# Single replacements in a minibinder against a YbaB/EbfC family protein

The target was a nucleoid-associated protein of the YbaB/EbfC family, from Pseudonocardiaceae.

Target sequence: MAGIDRWAQGFTEKAQRYQAAQAETEQLRLTASGPGGVVRVTVGADGNVTALELGNKVRTMPPEELAAQILDTMRRAQSGIADRVSEVMSGHLGEEDPQTRTEMLDALRTRFPRMDDEEDEEAPPPPAAQHQDRTPPEDDEDNAPW

Starting binder sequence: SREERARRMRAYKRETRRKDEAAERKARTVTTPEGAELVSDSLAMAAAILFALHLFPGPDELSVRLLGKLLRRLRSLMRRAERQ

A model of the two together, with the target as the first chain:
């Protein structure tokens, strides 16, 4: 009986760090917006949708286009899950259990792949609107032929 | 037969003795530094498994593969703790 108190202390300390990481992960919310801000999706760390917000312009959208934007926006929100969970794990576990953490994070990246696509590579900022002079006559007639 | 009852009583005492010896080994494992560390690692691994189940609740192949890896590691830790 004499060792039970030491056992309980060792037990609760290591397990409590994982439980604290899980509790913080349950509070994670990741939000993404679709084109024009018409669709906004929020997900939890398990990928479940916890909020879906639709702007007024949905009234003029074909339903198939709306469904596609919802799904794409959901995937975009989900693409950050692994990085956010990695931050939570590091905050509670530091450098501990690197193999277990790597296996869990690799599984998350498989389930929710990162969006390392054209949005990051299409880096040129839009011209102007931030703090440059507004000078563009936009005579881009070739965009609008019939 | 009274002789059969006597044999059953001796077998009962042997089984009780085995249970007492197993309980003593378990307590000794908890009190040694190596045993306490292995128990602590085992329980932290169980907490990690619960965390993984929260993130991967379905029975798809990815979830089962991850769970299998973590459970095998937990089993290994528990066997090592029992040998201490």

All structures and binding outcomes described here were predicted by computer, and none was measured in a laboratory.

## Variant 1: p.Arg17Glu

According to the prediction, p.Arg17Glu made the binder better at holding the target. Position 17 lay in the binder's first helix, where neither arginine nor glutamate kept a consistent contact with the target. Reversing the charge may have altered longer-range electrostatics, but the contacts did not explain the gain. This variant became the running best.

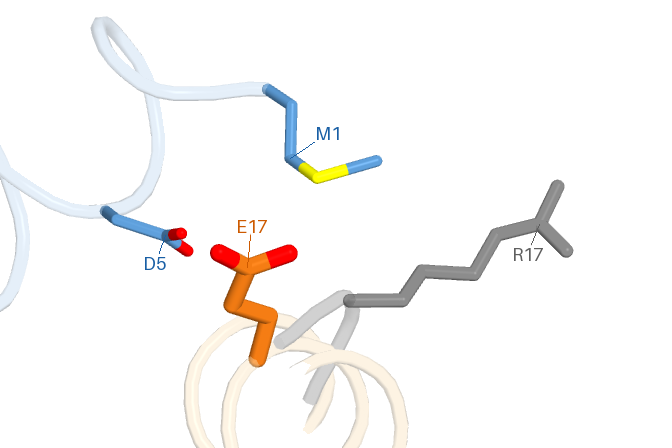
Close-up of p.Arg17Glu with the old binder laid onto the new pose, showing the old side chain in gray, the new one in orange, and target Met1 and Asp5 in blue. In every panel, a dashed line is a polar contact in that particular model; the text counts only contacts that most of the models share.

## Variant 2: p.Leu66Lys

For the p.Leu66Lys variant, the predicted binding affinity declined sharply. Leu66, in the binder's third helix, had rested against target Glu103 and Met104, and with lysine there the binder could not be placed reliably. A positive charge might look attractive beside a glutamate, but the result suggested that leucine's nonpolar packing mattered more. Leucine stayed.

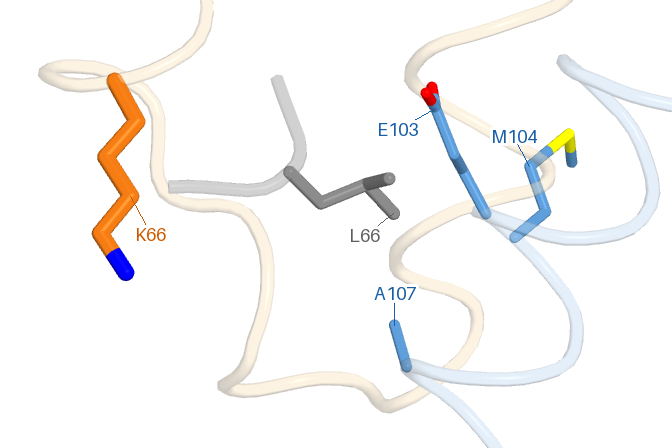
The p.Leu66Lys variant laid onto the earlier design's pose, with target Glu103, Met104 and Ala107.

## Variant 3: p.Ser63Ala

For p.Ser63Ala, the computed binding verdict was strongly unfavorable. Ser63, also in the binder's third helix, had formed a hydrogen bond to target Arg111, and the alanine variant gave no trustworthy complex. Alanine generally suits a helix, but it lacks serine's hydroxyl, so the missing hydrogen bond was the likely cause. The running best was unchanged.

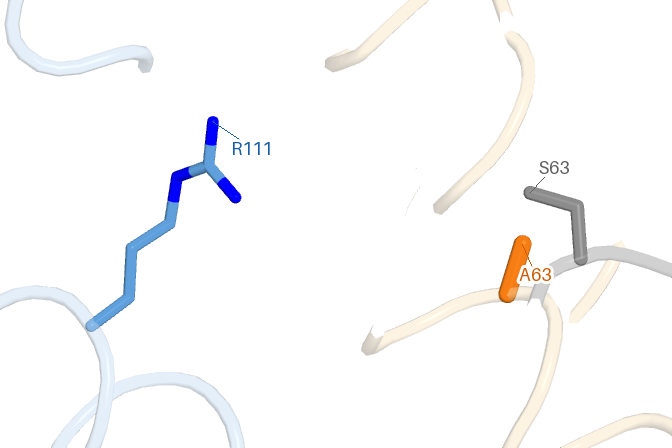
Close-up of p.Ser63Ala with target Arg111.

## Variant 4: p.Leu62Glu

As far as modelled binding went, p.Leu62Glu was detrimental. From the binder's third helix, Leu62 had lain against target Ala107, Thr110 and Arg111, whereas glutamate kept only Thr110 and formed no salt bridge with the arginine.

Elsewhere, binder Ser63 lost its hydrogen bond to target Arg111, and binder Asp41 came close to the similarly charged target Asp97. A new contact between binder Ala36 and target Phe11 apparently could not offset these changes and the reduced packing. The replacement was dropped.

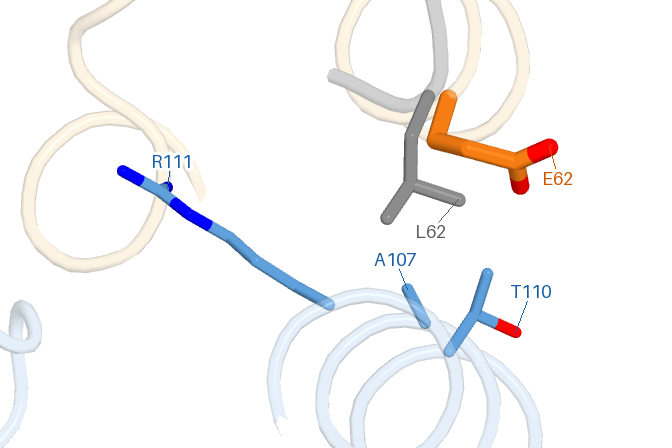
Close-up of p.Leu62Glu with target Ala107, Thr110 and Arg111.

## Variant 5: p.Ala47Arg

The p.Ala47Arg replacement was predicted to make the binder much worse at holding the target. Ala47, in the binder's second helix, had nestled against target Ala15 and Tyr18. With arginine, no dependable binding arrangement emerged. A space that suited a methyl group probably had no room for a long, charged side chain, and alanine was retained.

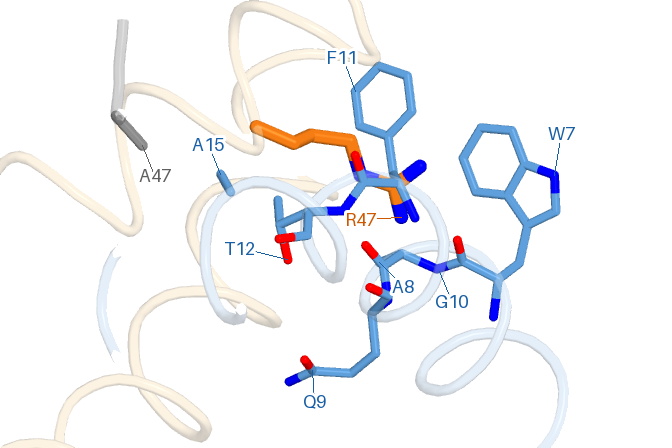
The p.Ala47Arg variant laid onto the earlier design's pose, with target Trp7 through Thr12 and Ala15.

## Variant 6: p.Phe56Val

With p.Phe56Val, the computed affinity fell steeply. Phe56 had reached from a binder loop to target Ala107, Leu108 and Arg111, while the valine variant's position on the target was uncertain. Valine is hydrophobic too, but it is short and branches near the backbone, so it probably could not cover the same surface as the ring. The running best kept phenylalanine.

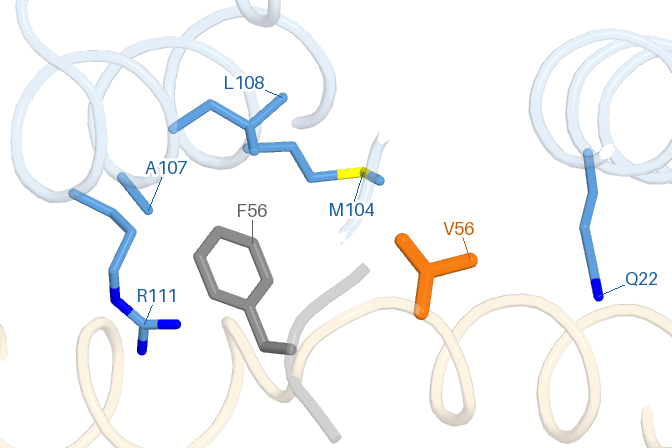
The p.Phe56Val variant laid onto the earlier design's pose, with target Gln22, Met104, Ala107, Leu108 and Arg111.

## Variant 7: p.Phe51Tyr

The predicted verdict on p.Phe51Tyr was heavily unfavorable for binding. Phe51, in the binder's second helix, had spanned target Ala21, Gln22, Thr25, Met89 and Met104, bridging parts of the target far apart in sequence. The variant adopted a different pose, in which tyrosine had no lasting contact with the target.

Tyrosine adds only a hydroxyl, but that group needs both space and a hydrogen-bonding partner. The site appeared to be closely matched to the shape and nonpolar character of phenylalanine, which stayed.

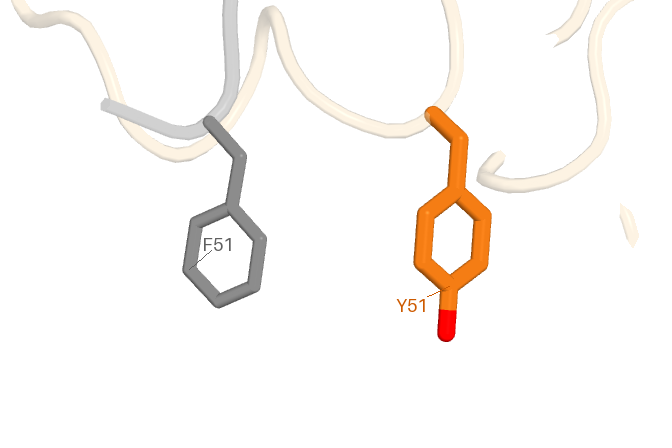
Close-up of p.Phe51Tyr with the old binder laid onto the new pose and no target residue near enough to draw.

## Variant 8: p.Asp41Gln

In terms of expected binding, p.Asp41Gln was roughly neutral. Asp41, in the binder's second helix, had formed a salt bridge with target Lys14. Glutamine found no regular partner, although binder Ala36 picked up a contact with target Phe11. Either the salt bridge contributed little, as is common when water competes for the charges, or the new packing compensated. The replacement was not carried forward.

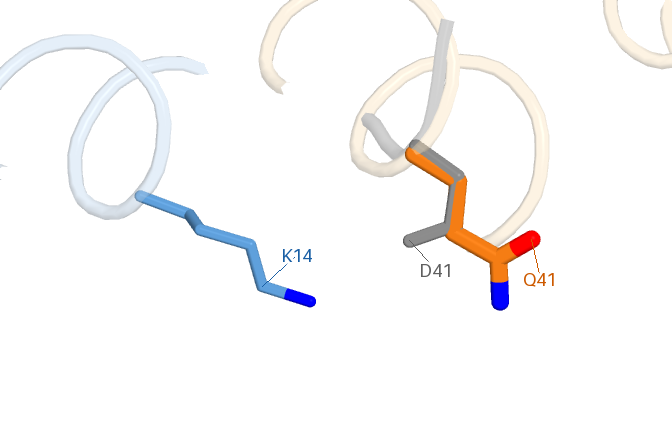
Close-up of p.Asp41Gln with target Lys14.

## Variant 9: p.Glu24Arg

According to the prediction, p.Glu24Arg left the binder about as good at holding the target as before. Neither side chain at this position in the binder's first helix engaged the target persistently, which was consistent with a tolerated charge reversal. The running best still carried only p.Arg17Glu.

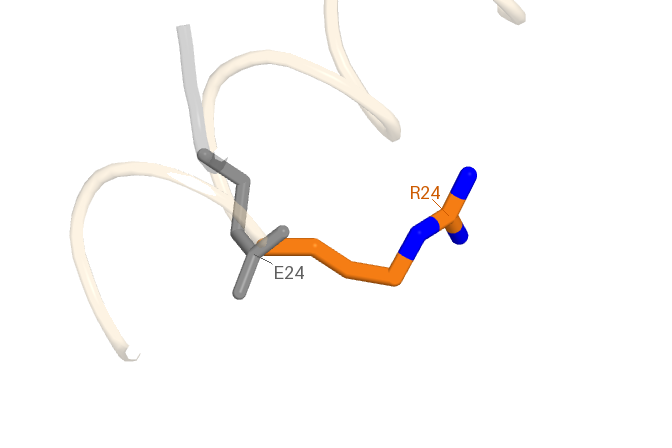
Close-up of p.Glu24Arg with the old binder laid onto the new pose and no target residue within drawing range.

## Variant 10: p.His54Phe

For the p.His54Phe variant, the modelled affinity improved greatly. His54, in the binder's second helix, had contacted target Gln22 and Glu26, while phenylalanine kept just Glu26. The added contacts lay elsewhere: binder Ala36 met target Phe11, binder Leu43 met target Thr12, and binder Leu55 made a backbone hydrogen bond with target Arg111.

The less polar ring may have let the whole helix settle more favorably. The Ala36 contact alone was an unlikely explanation, since it had also appeared in variants that brought no gain. The running best became p.Arg17Glu + p.His54Phe.

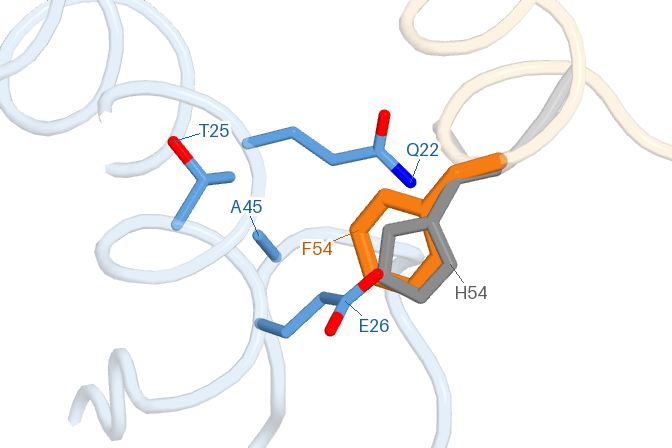
Close-up of p.His54Phe with target Gln22, Thr25, Glu26 and Ala45.

## Variant 11: p.Ala44Phe

On p.Ala44Phe, the computed binding verdict was very unfavorable. Ala44, in the binder's second helix, had sat against target Lys14 and Tyr18, and the variant yielded no convincing complex. Although aromatic rings can stack with tyrosine, this one probably could not fit where the helices approached so closely. Alanine remained.

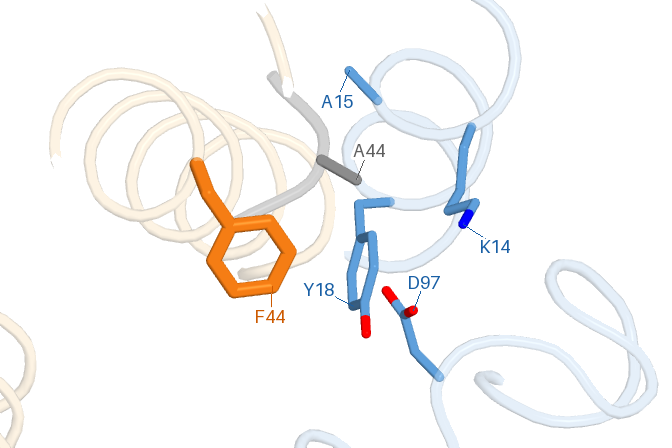
The p.Ala44Phe variant laid onto the earlier design's pose, with target Lys14, Ala15, Tyr18 and Asp97.

## Variant 12: p.Leu62Gln

As far as predicted binding went, p.Leu62Gln was detrimental. Like glutamate at this third-helix position, glutamine held on to target Thr110 but gave up leucine's contacts with target Ala107 and Arg111. Because glutamine is uncharged, negative charge could not account for both results. Loss of leucine's branched, nonpolar surface was the simpler inference, and the running best stood.

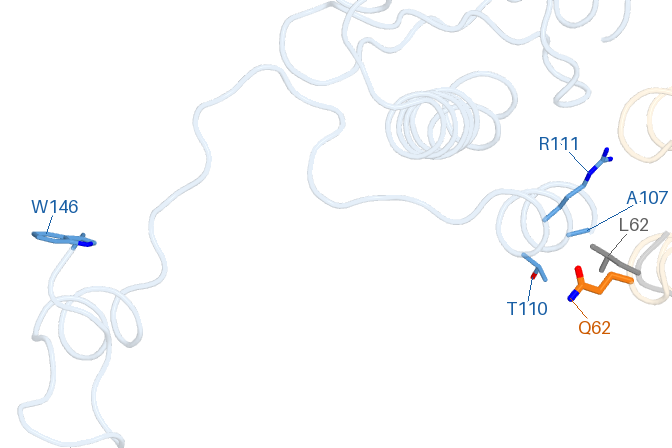
Close-up of p.Leu62Gln with target Ala107, Thr110, Arg111 and Trp146.

## Variant 13: p.Phe51Met

In the prediction, p.Phe51Met made the binder far worse at holding the target. The second-helix ring had fitted among target Ala21, Gln22, Thr25, Met89 and Met104, but with methionine the binding mode was unresolved. Methionine is nonpolar, yet flexible and without a flat face. Together with the tyrosine result, this suggested that the site depended on phenylalanine's particular shape as well as its hydrophobicity. Binder Phe51 was kept.

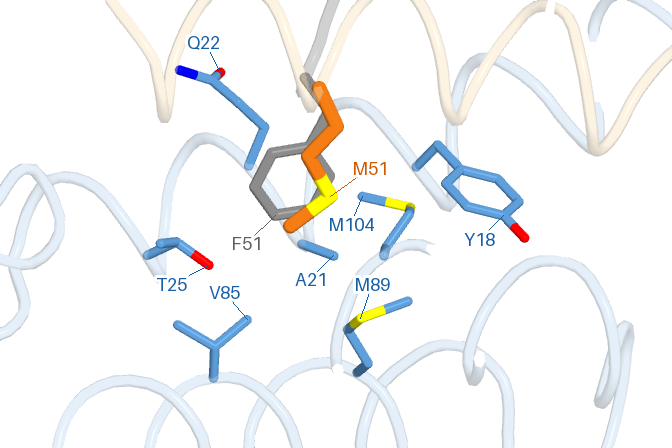
Close-up of p.Phe51Met with target Tyr18, Ala21, Gln22, Thr25, Val85, Met89 and Met104.

## Variant 14: p.Leu50Arg

With p.Leu50Arg, the predicted affinity improved. Leu50, in the binder's second helix, had only grazed target Gln22, and arginine lightly brushed target Gln19 and Gln22. Binder Ala27 gained a contact with target Phe11, while binder Leu55 gained packing against target Val85 and lost its backbone hydrogen bond with target Arg111.

A long, polar side chain plausibly suited this glutamine-lined edge better than leucine did, though no strong direct contact explained the gain. The running best became p.Arg17Glu + p.Leu50Arg + p.His54Phe.

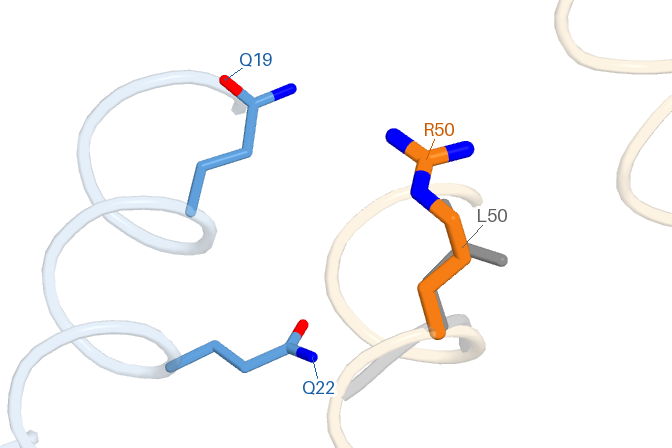
Close-up of p.Leu50Arg with target Gln19 and Gln22.

## Variant 15: p.Ala52Lys

The modelled binding verdict for p.Ala52Lys was strongly unfavorable. Ala52, in the binder's second helix, had made only glancing contact with target Met104, yet the lysine variant could not be positioned with any certainty. So light a contact hardly explained the loss. Lysine may have crowded the methionine or disturbed packing between the binder's own helices. The replacement was discarded.

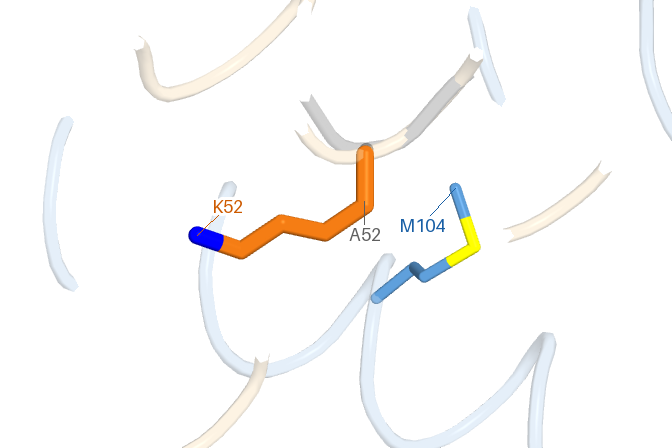
Close-up of p.Ala52Lys with target Met104.

## Variant 16: p.Leu70Arg

For computed binding to the target, p.Leu70Arg was highly detrimental. Leu70, in the binder's third helix, had just skimmed target Thr100, Glu103 and Met104, and arginine left the complex without a reliable arrangement. These faint contacts gave little explanation, but leucine may have supported the neighboring nonpolar packing in a way that a charged group could not. The running best was unchanged.

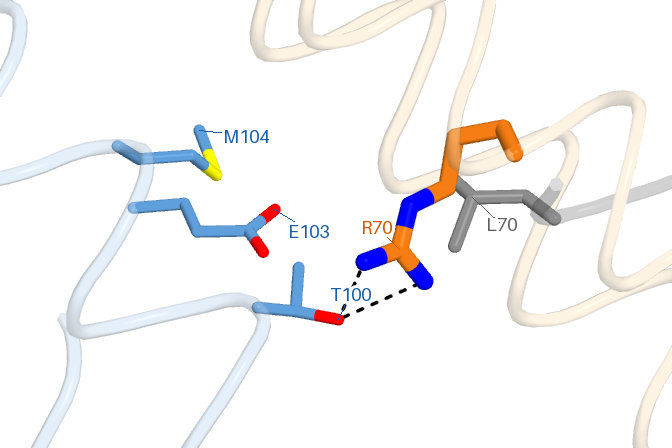
Close-up of p.Leu70Arg with target Thr100, Glu103 and Met104.

## The final design: p.Arg17Glu + p.Leu50Arg + p.His54Phe

The best design overall carried p.Arg17Glu + p.Leu50Arg + p.His54Phe. It was predicted to bind far better than the starting design, and its interface was modelled with confidence.

Final binder sequence: SREERARRMRAYKRETERKDEAAERKARTVTTPEGAELVSDSLAMAAAIRFALFLFPGPDELSVRLLGKLLRRLRSLMRRAERQ

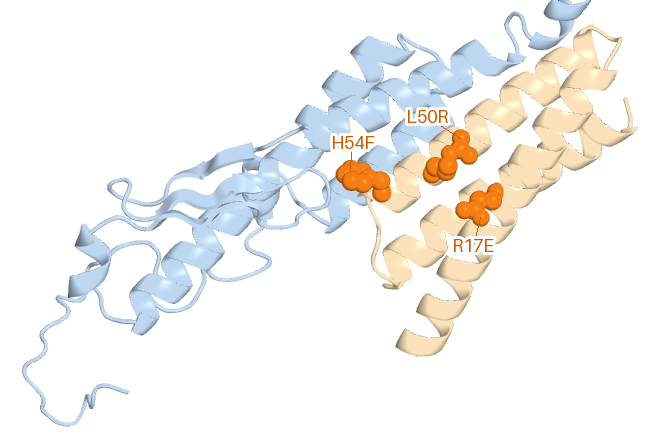
The whole final complex, with the target in pale blue, the binder in pale orange and the side chains of p.Arg17Glu + p.Leu50Arg + p.His54Phe as orange spheres.

## What this target wanted from a binder

Along the binder's second helix, the predictions favored small side chains at positions 44 and 47, against target Tyr18, and phenylalanine at 51, reaching toward target Met89 and Met104. They also preferred phenylalanine to histidine at 54, beside target Glu26, and arginine to leucine at 50, on the polar edge.

Across the target stretch from Glu103 to Arg111, the predictions favored the ring of binder Phe56, the nonpolar side chains of Leu62 and Leu66, and the hydroxyl of Ser63. Binder Asp60 and Arg73 formed salt bridges with target Arg111 and Glu103, respectively, but neither was varied, and the bridge from binder Asp41 had appeared dispensable. Away from the contacts, glutamate was preferred to arginine at binder position 17, for unclear reasons.

The changes to avoid, by these predictions, were bulky residues at binder positions 44 and 47, polar or charged ones at 62 and 66, loss of the hydroxyl at 63, a short side chain at 56, and even close substitutes for Phe51. Long, positively charged side chains also fared badly at 52 and 70, near target Met104, so a light contact with the target did not mean that a position was free to change.